# Side-chain requirements at an antibody interface with XapR

The starting design was an antibody Fv, comprising heavy-chain (HC) and light-chain (LC) variable domains, modelled against the xanthosine operon regulatory protein XapR.

Target sequence: MERTHRIDLKLLRYFLAVAEELHFGRAAARLNMSQPPLSIHIKDLEQQLGTLLFVRHSRSVALTHAGKILMEESRRLLSSANQALARVEQIGGVRRDG

Starting design: VH: EVQLVESGGGLIQPGGSLRLSCAASGLTLNIYHMHWVRQAPGKGLEWVSVLHYDGSTNYADSVKGRFTISRNNSKNTLYLQMNSLRAEDTAIYYCARHVVLGLDSWGQGTLVTVSS VL: DIQMTQSPSSVSASVGDRVTITCRASQGIDNRLAWYQQKPGKAPQLLIYAASNLESGVPPRFSGSGSGTDFTLTITSLQPEDFASYYCQQVGSDGTITFGGGTKVEIK

Computed backbone of the complex, before any changes:
Amino acid sequence: MERTHRIDLKLLRYFLAVAEELHFGRAAARLNMSQPPLSIHIKDLEQQLGTLLFVRHSRSVALTHAGKILMEESRRLLSSANQALARVEQIGGVRRDG
Amino acid sequence: EVQLVESGGGLIQPGGSLRLSCAASGLTLNIYHMHWVRQAPGKGLEWVSVLHYDGSTNYADSVKGRFTISRNNSKNTLYLQMNSLRAEDTAIYYCARHVVLGLDSWGQGTLVTVSS
Amino acid sequence: DIQMTQSPSSVSASVGDRVTITCRASQGIDNRLAWYQQKPGKAPQLLIYAASNLESGVPPRFSGSGSGTDFTLTITSLQPEDFASYYCQQVGSDGTITFGGGTKVEIK
């Protein structure tokens, strides 16, 4: 089956929260959501990419090599999106810093 | 290969100002949280400041209001502007990259000496 | 404001010994703890992040354990190159950092 994925900026934010916290419960709290839907979203992302992003042991979470790559690429994509939106807001006359 | 190279340290009198630079190679600086950490001669490590990848900042209470962390993305360089320097600011200043609950890459440090 | 209490401040040990260094947080920090090695005249190097995850290239004789407030770094067979100072470090969700006071490990 040919791999088709849709990069949802929301999924990347979910992934980044888990990657930065290395703890699903804290990541879910940071995102104002419960842990089970967050876990499902991460599993969906892993399935779409065809690779694990996290290694889980009983009480620890670590990034895989693929997970480290995605963390860097997600930050690039999100920064780029924010810069693009800021440029559009500048033309509309709305002042925003950042 | 990731490298962080600090510069701009030197001897300065109390009340003076210095700007430290941290030039990065092998990484794009603005996708990481970046820190300054200092170490007085013969003493332990003391955190100074963070610049998050999204541009927000935090500072240790001991430097708040006097130090400003910033970056220039086109030069891939992190800065620490230090104003109103005091003798207790004497230290080696390191820049460091924050990855996954740890500082995984450090520069070699630059010495700042504040004395009359 | 989170205080990190590290002990002992120094230890003398022989090659082959097991060395244990402890770090205590003034309040719960979950797994937000890292360990660093610093050799004289050099920058610190990350050994362990998220309390128990070994950084790439770090020998398996190093291990970290603990969660909440009490954390331990263990070196199971001390080697001559392990002579160094060791620091624990907590990081808050806001990116603020506190270091422990450090432990100097001297080879007898």

Numbering is sequential along each chain rather than by an antibody scheme, and residues without an HC or LC label belong to XapR. Every structure, and every gain, loss or lack of change described here, was computed rather than measured.

The heavy chain lay along a target helix, with HC Ile31, HC Tyr32 and HC Tyr53 covering the face formed by Glu72, Arg75 and Arg76. HC Val100, HC Leu101 and LC Tyr49 converged on Leu22. LC Asp30, LC Asn31 and LC Arg32 surrounded Arg26, while LC Asn53 hydrogen-bonded to the backbone of Val61 in a strand. Each candidate was derived from, and compared with, the best design so far, termed the parent.

## The helical face and the Leu22 patch

The first candidate carried HC Ile31→Tyr + HC His33→Tyr + HC Val100→Ile. HC Ile31 had rested on Glu72, Arg75 and Arg76, HC His33 had grazed Glu20 and Arg75, and HC Val100 had contacted Leu22 and Met71. Predicted affinity decreased sharply, and no reliable pose emerged. All three side chains grew, so crowding was a plausible cause.

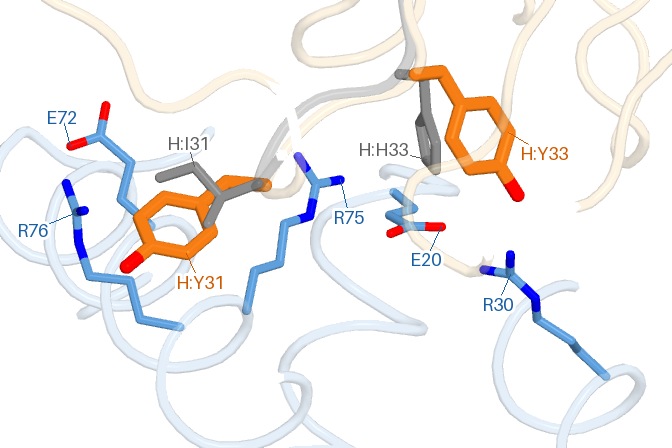
HC Ile31→Tyr + HC His33→Tyr overlaid on the parent's pose near Glu20, Glu72, Arg75 and Arg76, with old side chains gray, new ones orange and target residues blue. Throughout, dashed lines are the polar contacts of just the one model drawn; the text counts only contacts that most of the models share.

HC Val100→Asp + LC Asp30→Tyr + LC Asn53→Val altered the contact with Leu22 and Met71, a salt bridge to Arg26 and the hydrogen bond to Val61, respectively. The combination was predicted to be strongly deleterious and could not be placed confidently. Burying a carboxylate among hydrophobic residues may have been costly, although the lost polar contacts could also have contributed.

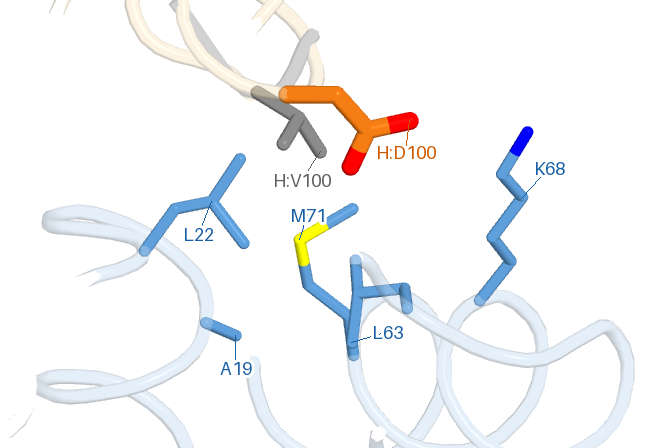
HC Val100→Asp beside Ala19, Leu22, Leu63 and Met71.

HC Ile31→Leu + HC Val100→Thr + LC Asp30→Thr revisited the helical face, the Leu22 patch and the Arg26 salt bridge. This candidate was predicted to bind more tightly and became the parent. HC Leu31 retained the backbone hydrogen bond to Arg75 and packed against Arg75 and Arg76, HC Thr100 contacted Leu22 and Leu63, and LC Thr30 hydrogen-bonded to Arg26. Threonine adds a hydroxyl while preserving valine's size, which may have suited the patch, but no substitution could be credited individually.

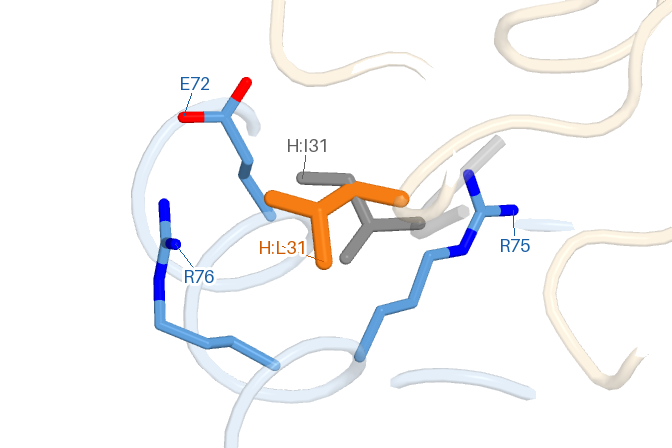
HC Ile31→Leu against Glu72, Arg75 and Arg76.

In HC Thr28→Ile + HC Leu31→Gly, a residue that only brushed Arg76 was enlarged and the side chain covering Arg75 and Arg76 was removed. Predicted affinity decreased. HC Ile28 packed against Arg76, HC Gly31 kept the backbone hydrogen bond, and HC Val99 gained contacts with Met71 and Arg75. These apparently did not compensate for the missing leucine.

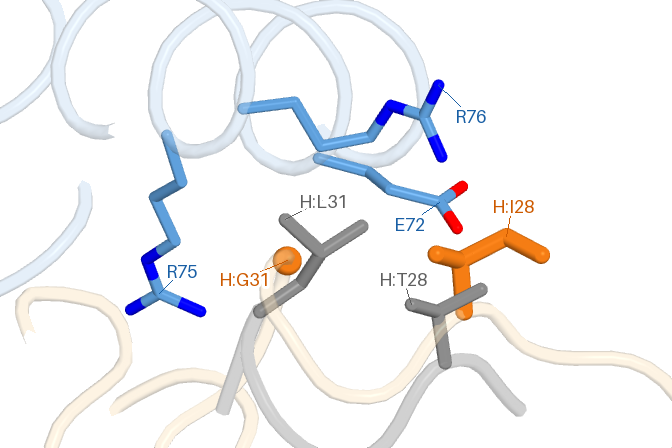
HC Thr28→Ile + HC Leu31→Gly near Glu72, Arg75 and Arg76.

## Polar contacts with Glu21, Glu72 and the strand

LC Arg32→Phe replaced a residue that formed a salt bridge with Glu21 while lying against the like-charged Arg26. The substitution was predicted to be highly deleterious, leaving no dependable pose. Pairing with Glu21 probably mattered more than relieving repulsion from Arg26.

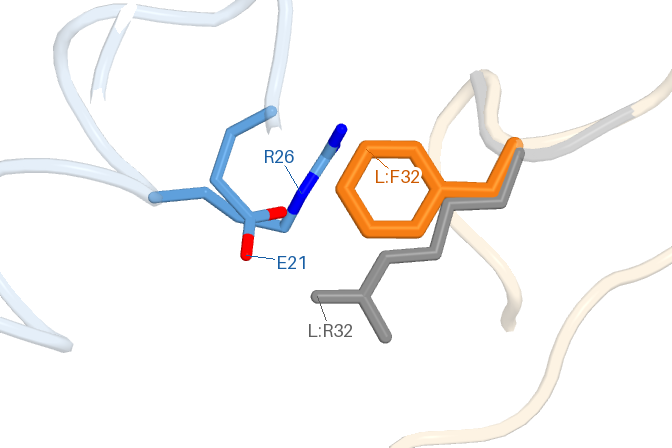
LC Arg32→Phe overlaid on the parent's pose beside Glu21 and Arg26.

HC Tyr32→Leu changed a side chain that both packed against Glu72 and hydrogen-bonded to it. The candidate was predicted to bind far more weakly, and its placement was uncertain. Leucine has no side-chain hydrogen-bond donor, which suggested that this carboxylate needed a polar partner.

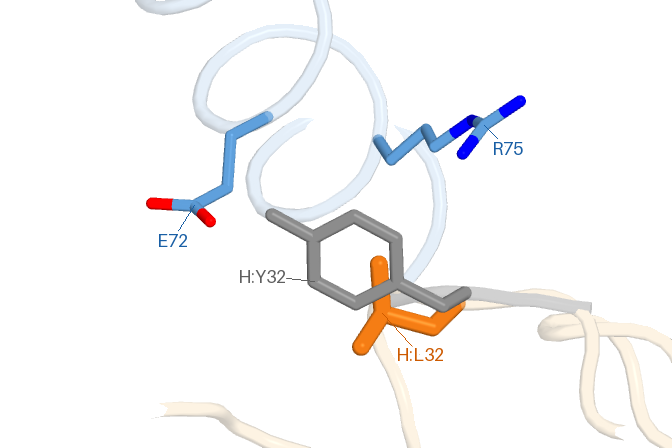
HC Tyr32→Leu overlaid on the parent's pose near Glu72 and Arg75.

LC Asn53→Pro replaced the residue hydrogen-bonded to the Val61 backbone. Predicted affinity fell. The proline touched Ala62, but this nonpolar contact was seemingly a poor exchange for a bond to the strand, and the ring may also have constrained the loop.

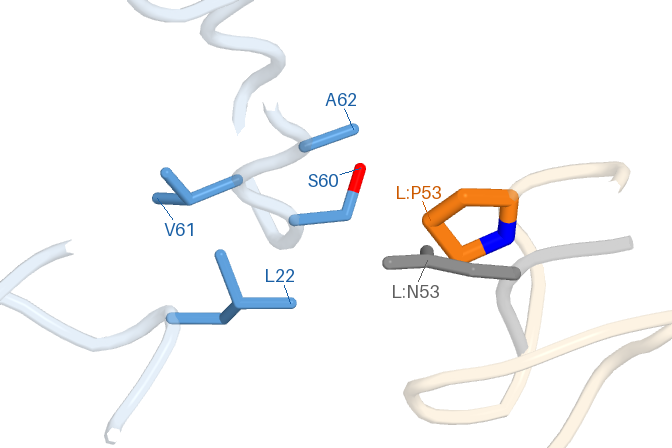
LC Asn53→Pro beside Ser60, Val61 and Ala62.

## Around Leu22 and Met71

HC Leu31→Ile + HC Thr100→Leu + LC Ser52→Gly changed residues contacting Arg75 and Arg76, Leu22 and Leu63, and, marginally, Ser60. A large decrease in affinity was predicted, without a credible pose. Isoleucine had been accommodated at HC position 31 in the starting design, so suspicion fell more on the added bulk at HC position 100 or the flexible glycine.

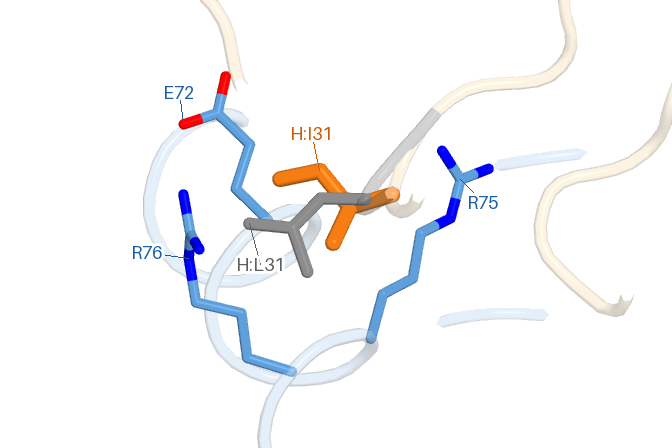
HC Leu31→Ile at Glu72, Arg75 and Arg76.

HC Leu101→Arg altered a residue in light contact with Glu20, Glu21, Leu22 and Arg26. It was predicted to be severely deleterious, and the complex could not be modelled confidently. Despite the nearby glutamates, a long cation was probably ill suited to a site bordered by Leu22 and Arg26.

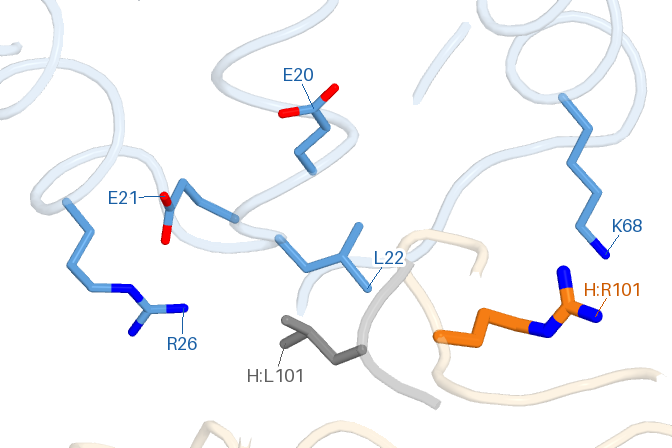
HC Leu101→Arg overlaid on the parent's pose among Glu20, Glu21, Leu22, Arg26 and Lys68.

HC Val99→Leu lengthened a side chain that only just reached Met71. Predicted affinity increased, and the substitution was carried forward. The leucine now packed against Met71, presumably because its extra carbon closed a gap between nonpolar surfaces.

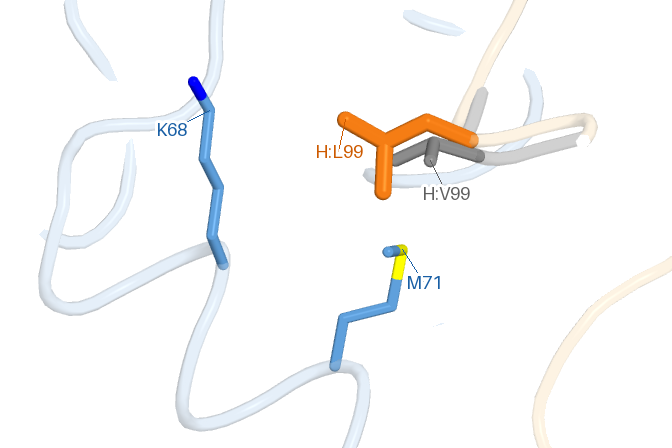
HC Val99→Leu beside Lys68 and Met71.

HC Tyr32→Lys + HC Tyr53→Phe + LC Ala50→Gly affected, respectively, a hydrogen bond to Glu72, a residue bonded to Glu20 and resting on Arg75, and a glancing contact with Leu22. The candidate was predicted to bind much more weakly and had no trustworthy pose. Phenylalanine lacked the hydroxyl needed to engage Glu20, and lysine's charge did not rescue the combination, but the individual effects were unresolved.

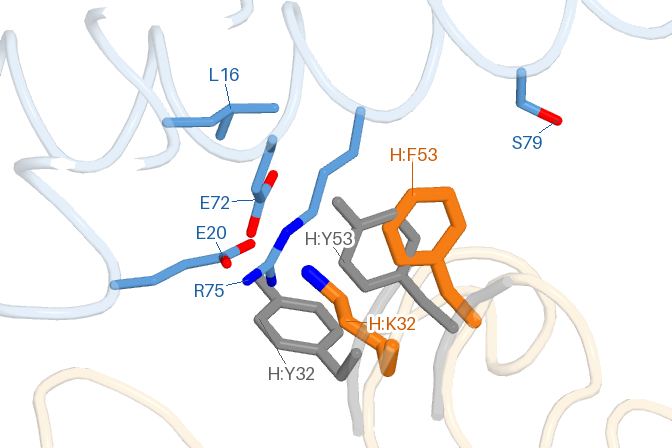
HC Tyr32→Lys + HC Tyr53→Phe overlaid on the parent's pose near Glu20, Glu72 and Arg75.

## The interface rim and the flanking charges

In LC Ser52→Leu + LC Ser93→Asp, the first serine had skimmed Ser60 and the second had no persistent target contact. The pair was predicted to be beneficial and defined the new parent. LC Leu52 packed against Arg59 and Ser60, whereas LC Asp93 made no stable contact. Elsewhere, HC Leu31 gained packing with Glu72 and LC Arg32 lost its packing with Arg26. Wider coverage of the strand was the likeliest explanation, although it was not tested separately.

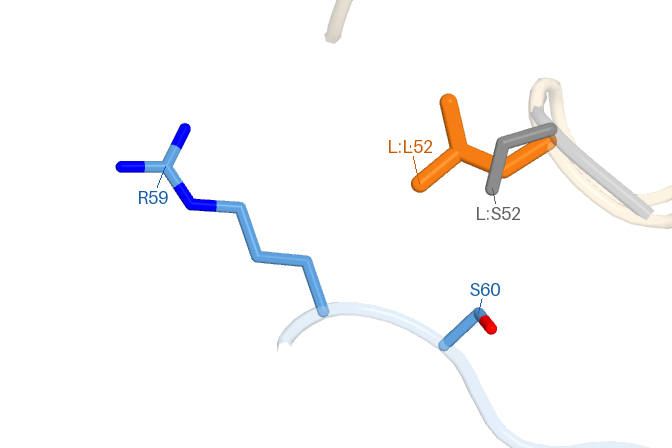
LC Ser52→Leu against Arg59 and Ser60.

HC Thr28→Ser + HC Leu31→Gln + LC Leu52→Trp changed a faint contact with Glu72 and Arg76, the leucine spanning the helical face, and the leucine on Arg59 and Ser60. Predicted affinity dropped steeply. HC Ser28 made no lasting contact, and HC Gln31 gained a hydrogen bond to the Arg76 backbone but ceased to pack against Glu72 and Arg75. Since LC Trp52 retained both strand-side contacts, reduced packing on the helix may have been responsible.

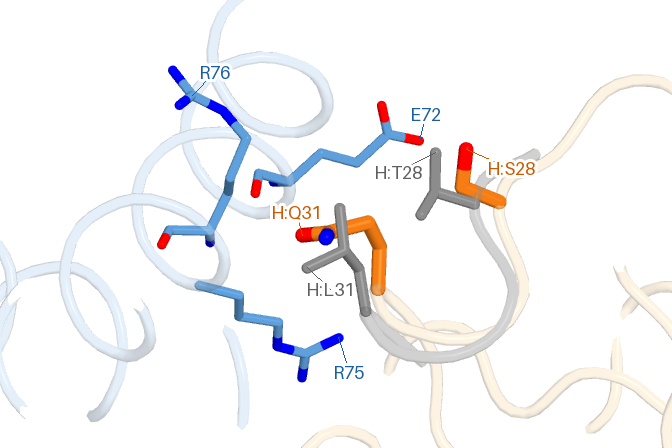
HC Thr28→Ser + HC Leu31→Gln near Glu72, Arg75 and Arg76.

HC Tyr53→Arg + HC Leu101→Val + LC Thr30→Arg replaced partners of Glu20 and Arg75, of Leu22, and of Arg26, respectively. The set was predicted to be strongly deleterious and yielded no convincing pose. Each new arginine would have faced a target arginine, making repulsion plausible, and the shorter valine may have loosened contact with Leu22.

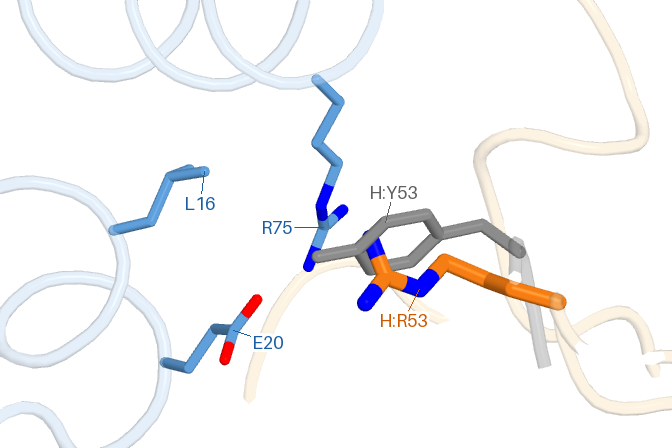
HC Tyr53→Arg near Leu16, Glu20 and Arg75.

HC Leu31→Ile + LC Arg32→Lys + LC Asn53→Ile involved the helical face, the Glu21 salt bridge and hydrogen bonds to Ser60 and Val61. The candidate was predicted to bind far more weakly. HC Ile31 reproduced the leucine's contacts and LC Lys32 kept the salt bridge, but LC Ile53 merely packed against Ser60 and Ala62. LC Asn31 also lost its bond to the Leu22 backbone, and LC Leu52 its packing with Ser60. As with proline, the evidence pointed to a need for hydrogen bonding at LC position 53.

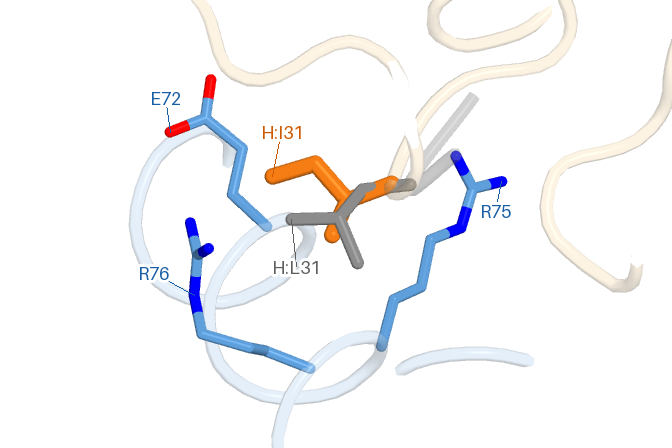
HC Leu31→Ile beside Glu72, Arg75 and Arg76.

## Partners of Glu20, Glu21 and Glu72

HC Tyr53→Gln, made alone, replaced the ring that lay on Arg75 and hydrogen-bonded to Glu20. Predicted affinity decreased. Glutamine still contacted Arg75 but did not bond to Glu20, suggesting that tyrosine's reach and hydroxyl allowed it to serve both residues.

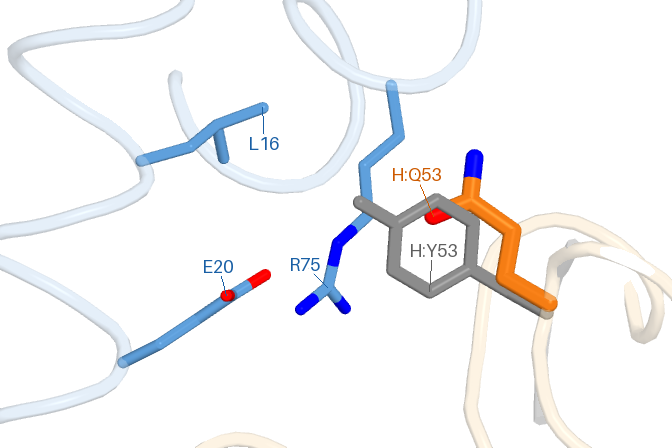
HC Tyr53→Gln among Leu16, Glu20 and Arg75.

HC Leu99→Phe + HC Leu101→Lys + LC Arg32→Trp changed residues contacting Lys68 and Met71, Leu22, and Glu21, respectively. A large loss of affinity was predicted, and no pose could be assigned with confidence. The result echoed the single substitutions that had put a cation at HC position 101 or an aromatic ring at LC position 32, so the phenylalanine could not be judged.

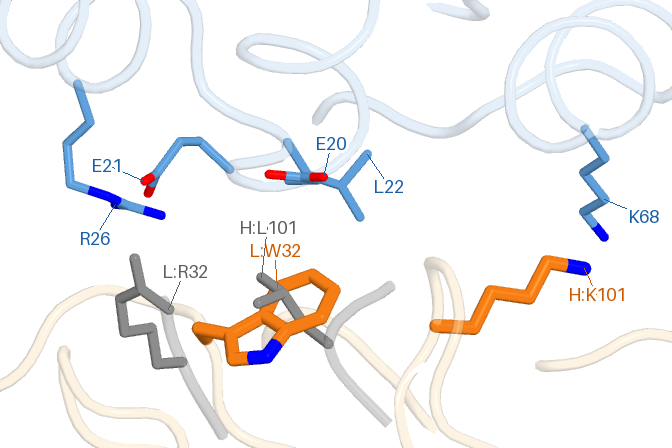
LC Arg32→Trp + HC Leu101→Lys overlaid on the parent's pose near Glu21, Leu22 and Arg26.

HC Tyr32→Asn + HC His98→Arg replaced the tyrosine bonded to Glu72 and a histidine without sustained target contact. The candidate was predicted to bind more tightly and was retained. HC Asn32 preserved both the hydrogen bond and the packing with Glu72, which argued that a suitable donor mattered more than a ring. HC Arg98 made no steady contact. New hydrogen bonds linked the HC Leu99 backbone to Arg75, HC Thr100 to the Ala19 backbone and LC Tyr49 to the Leu63 backbone, while HC Thr100 lost its packing with Leu22. The loops may have settled differently, though neither substitution was isolated.

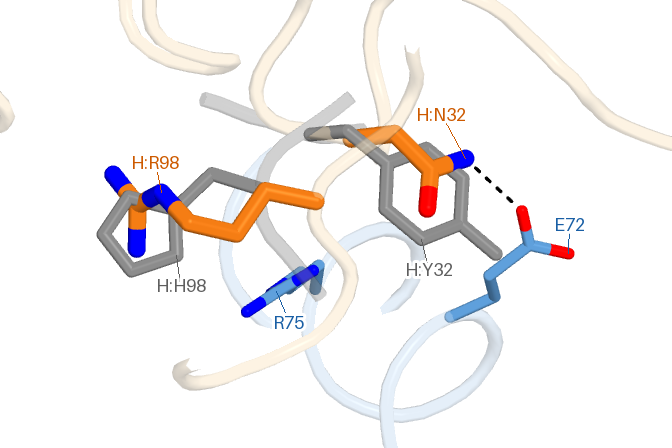
HC Tyr32→Asn + HC His98→Arg near Glu72 and Arg75.

## The assembled interface

That candidate was the best overall, with a confidently modelled interface and a predicted affinity far above that of the starting design. It carried Leu31, Asn32, Arg98, Leu99 and Thr100 as substitutions in the HC, and Thr30, Leu52 and Asp93 in the LC.

Final design: VH: EVQLVESGGGLIQPGGSLRLSCAASGLTLNLNHMHWVRQAPGKGLEWVSVLHYDGSTNYADSVKGRFTISRNNSKNTLYLQMNSLRAEDTAIYYCARRLTLGLDSWGQGTLVTVSS VL: DIQMTQSPSSVSASVGDRVTITCRASQGITNRLAWYQQKPGKAPQLLIYAALNLESGVPPRFSGSGSGTDFTLTITSLQPEDFASYYCQQVGDDGTITFGGGTKVEIK

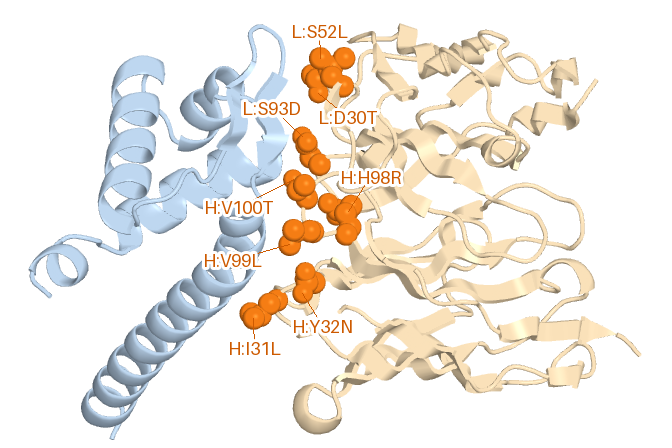
The final complex, with XapR pale blue, the Fv pale orange and side chains that differ from the start as orange spheres.

On the helical face, the predictions favored leucine at HC position 31 over Glu72, Arg75 and Arg76, a neutral hydrogen-bond donor at HC position 32, and tyrosine at HC position 53 bridging Glu20 and Arg75. The hydrophobic patch of Leu22, Leu63 and Met71 was best served by leucines at HC positions 99 and 101 with a compact threonine between them. Along the strand, they favored leucine at LC position 52 and hydrogen-bonding asparagine at LC position 53, while LC Thr30 and LC Asn31 engaged Arg26. Salt bridges from HC Arg97 to Glu72 and LC Glu55 to Lys68 appeared in the final model but were never varied. The predictions also favored keeping LC Arg32, although its Glu21 salt bridge was not among the final contacts.

Single substitutions argued against a cation at HC position 101, an aromatic ring at LC position 32, and the loss of hydrogen bonds to Glu20, Glu72 or Val61. Less certainly, combined substitutions argued against bulk or charge at HC position 100 and new arginines facing Arg26 or Arg75.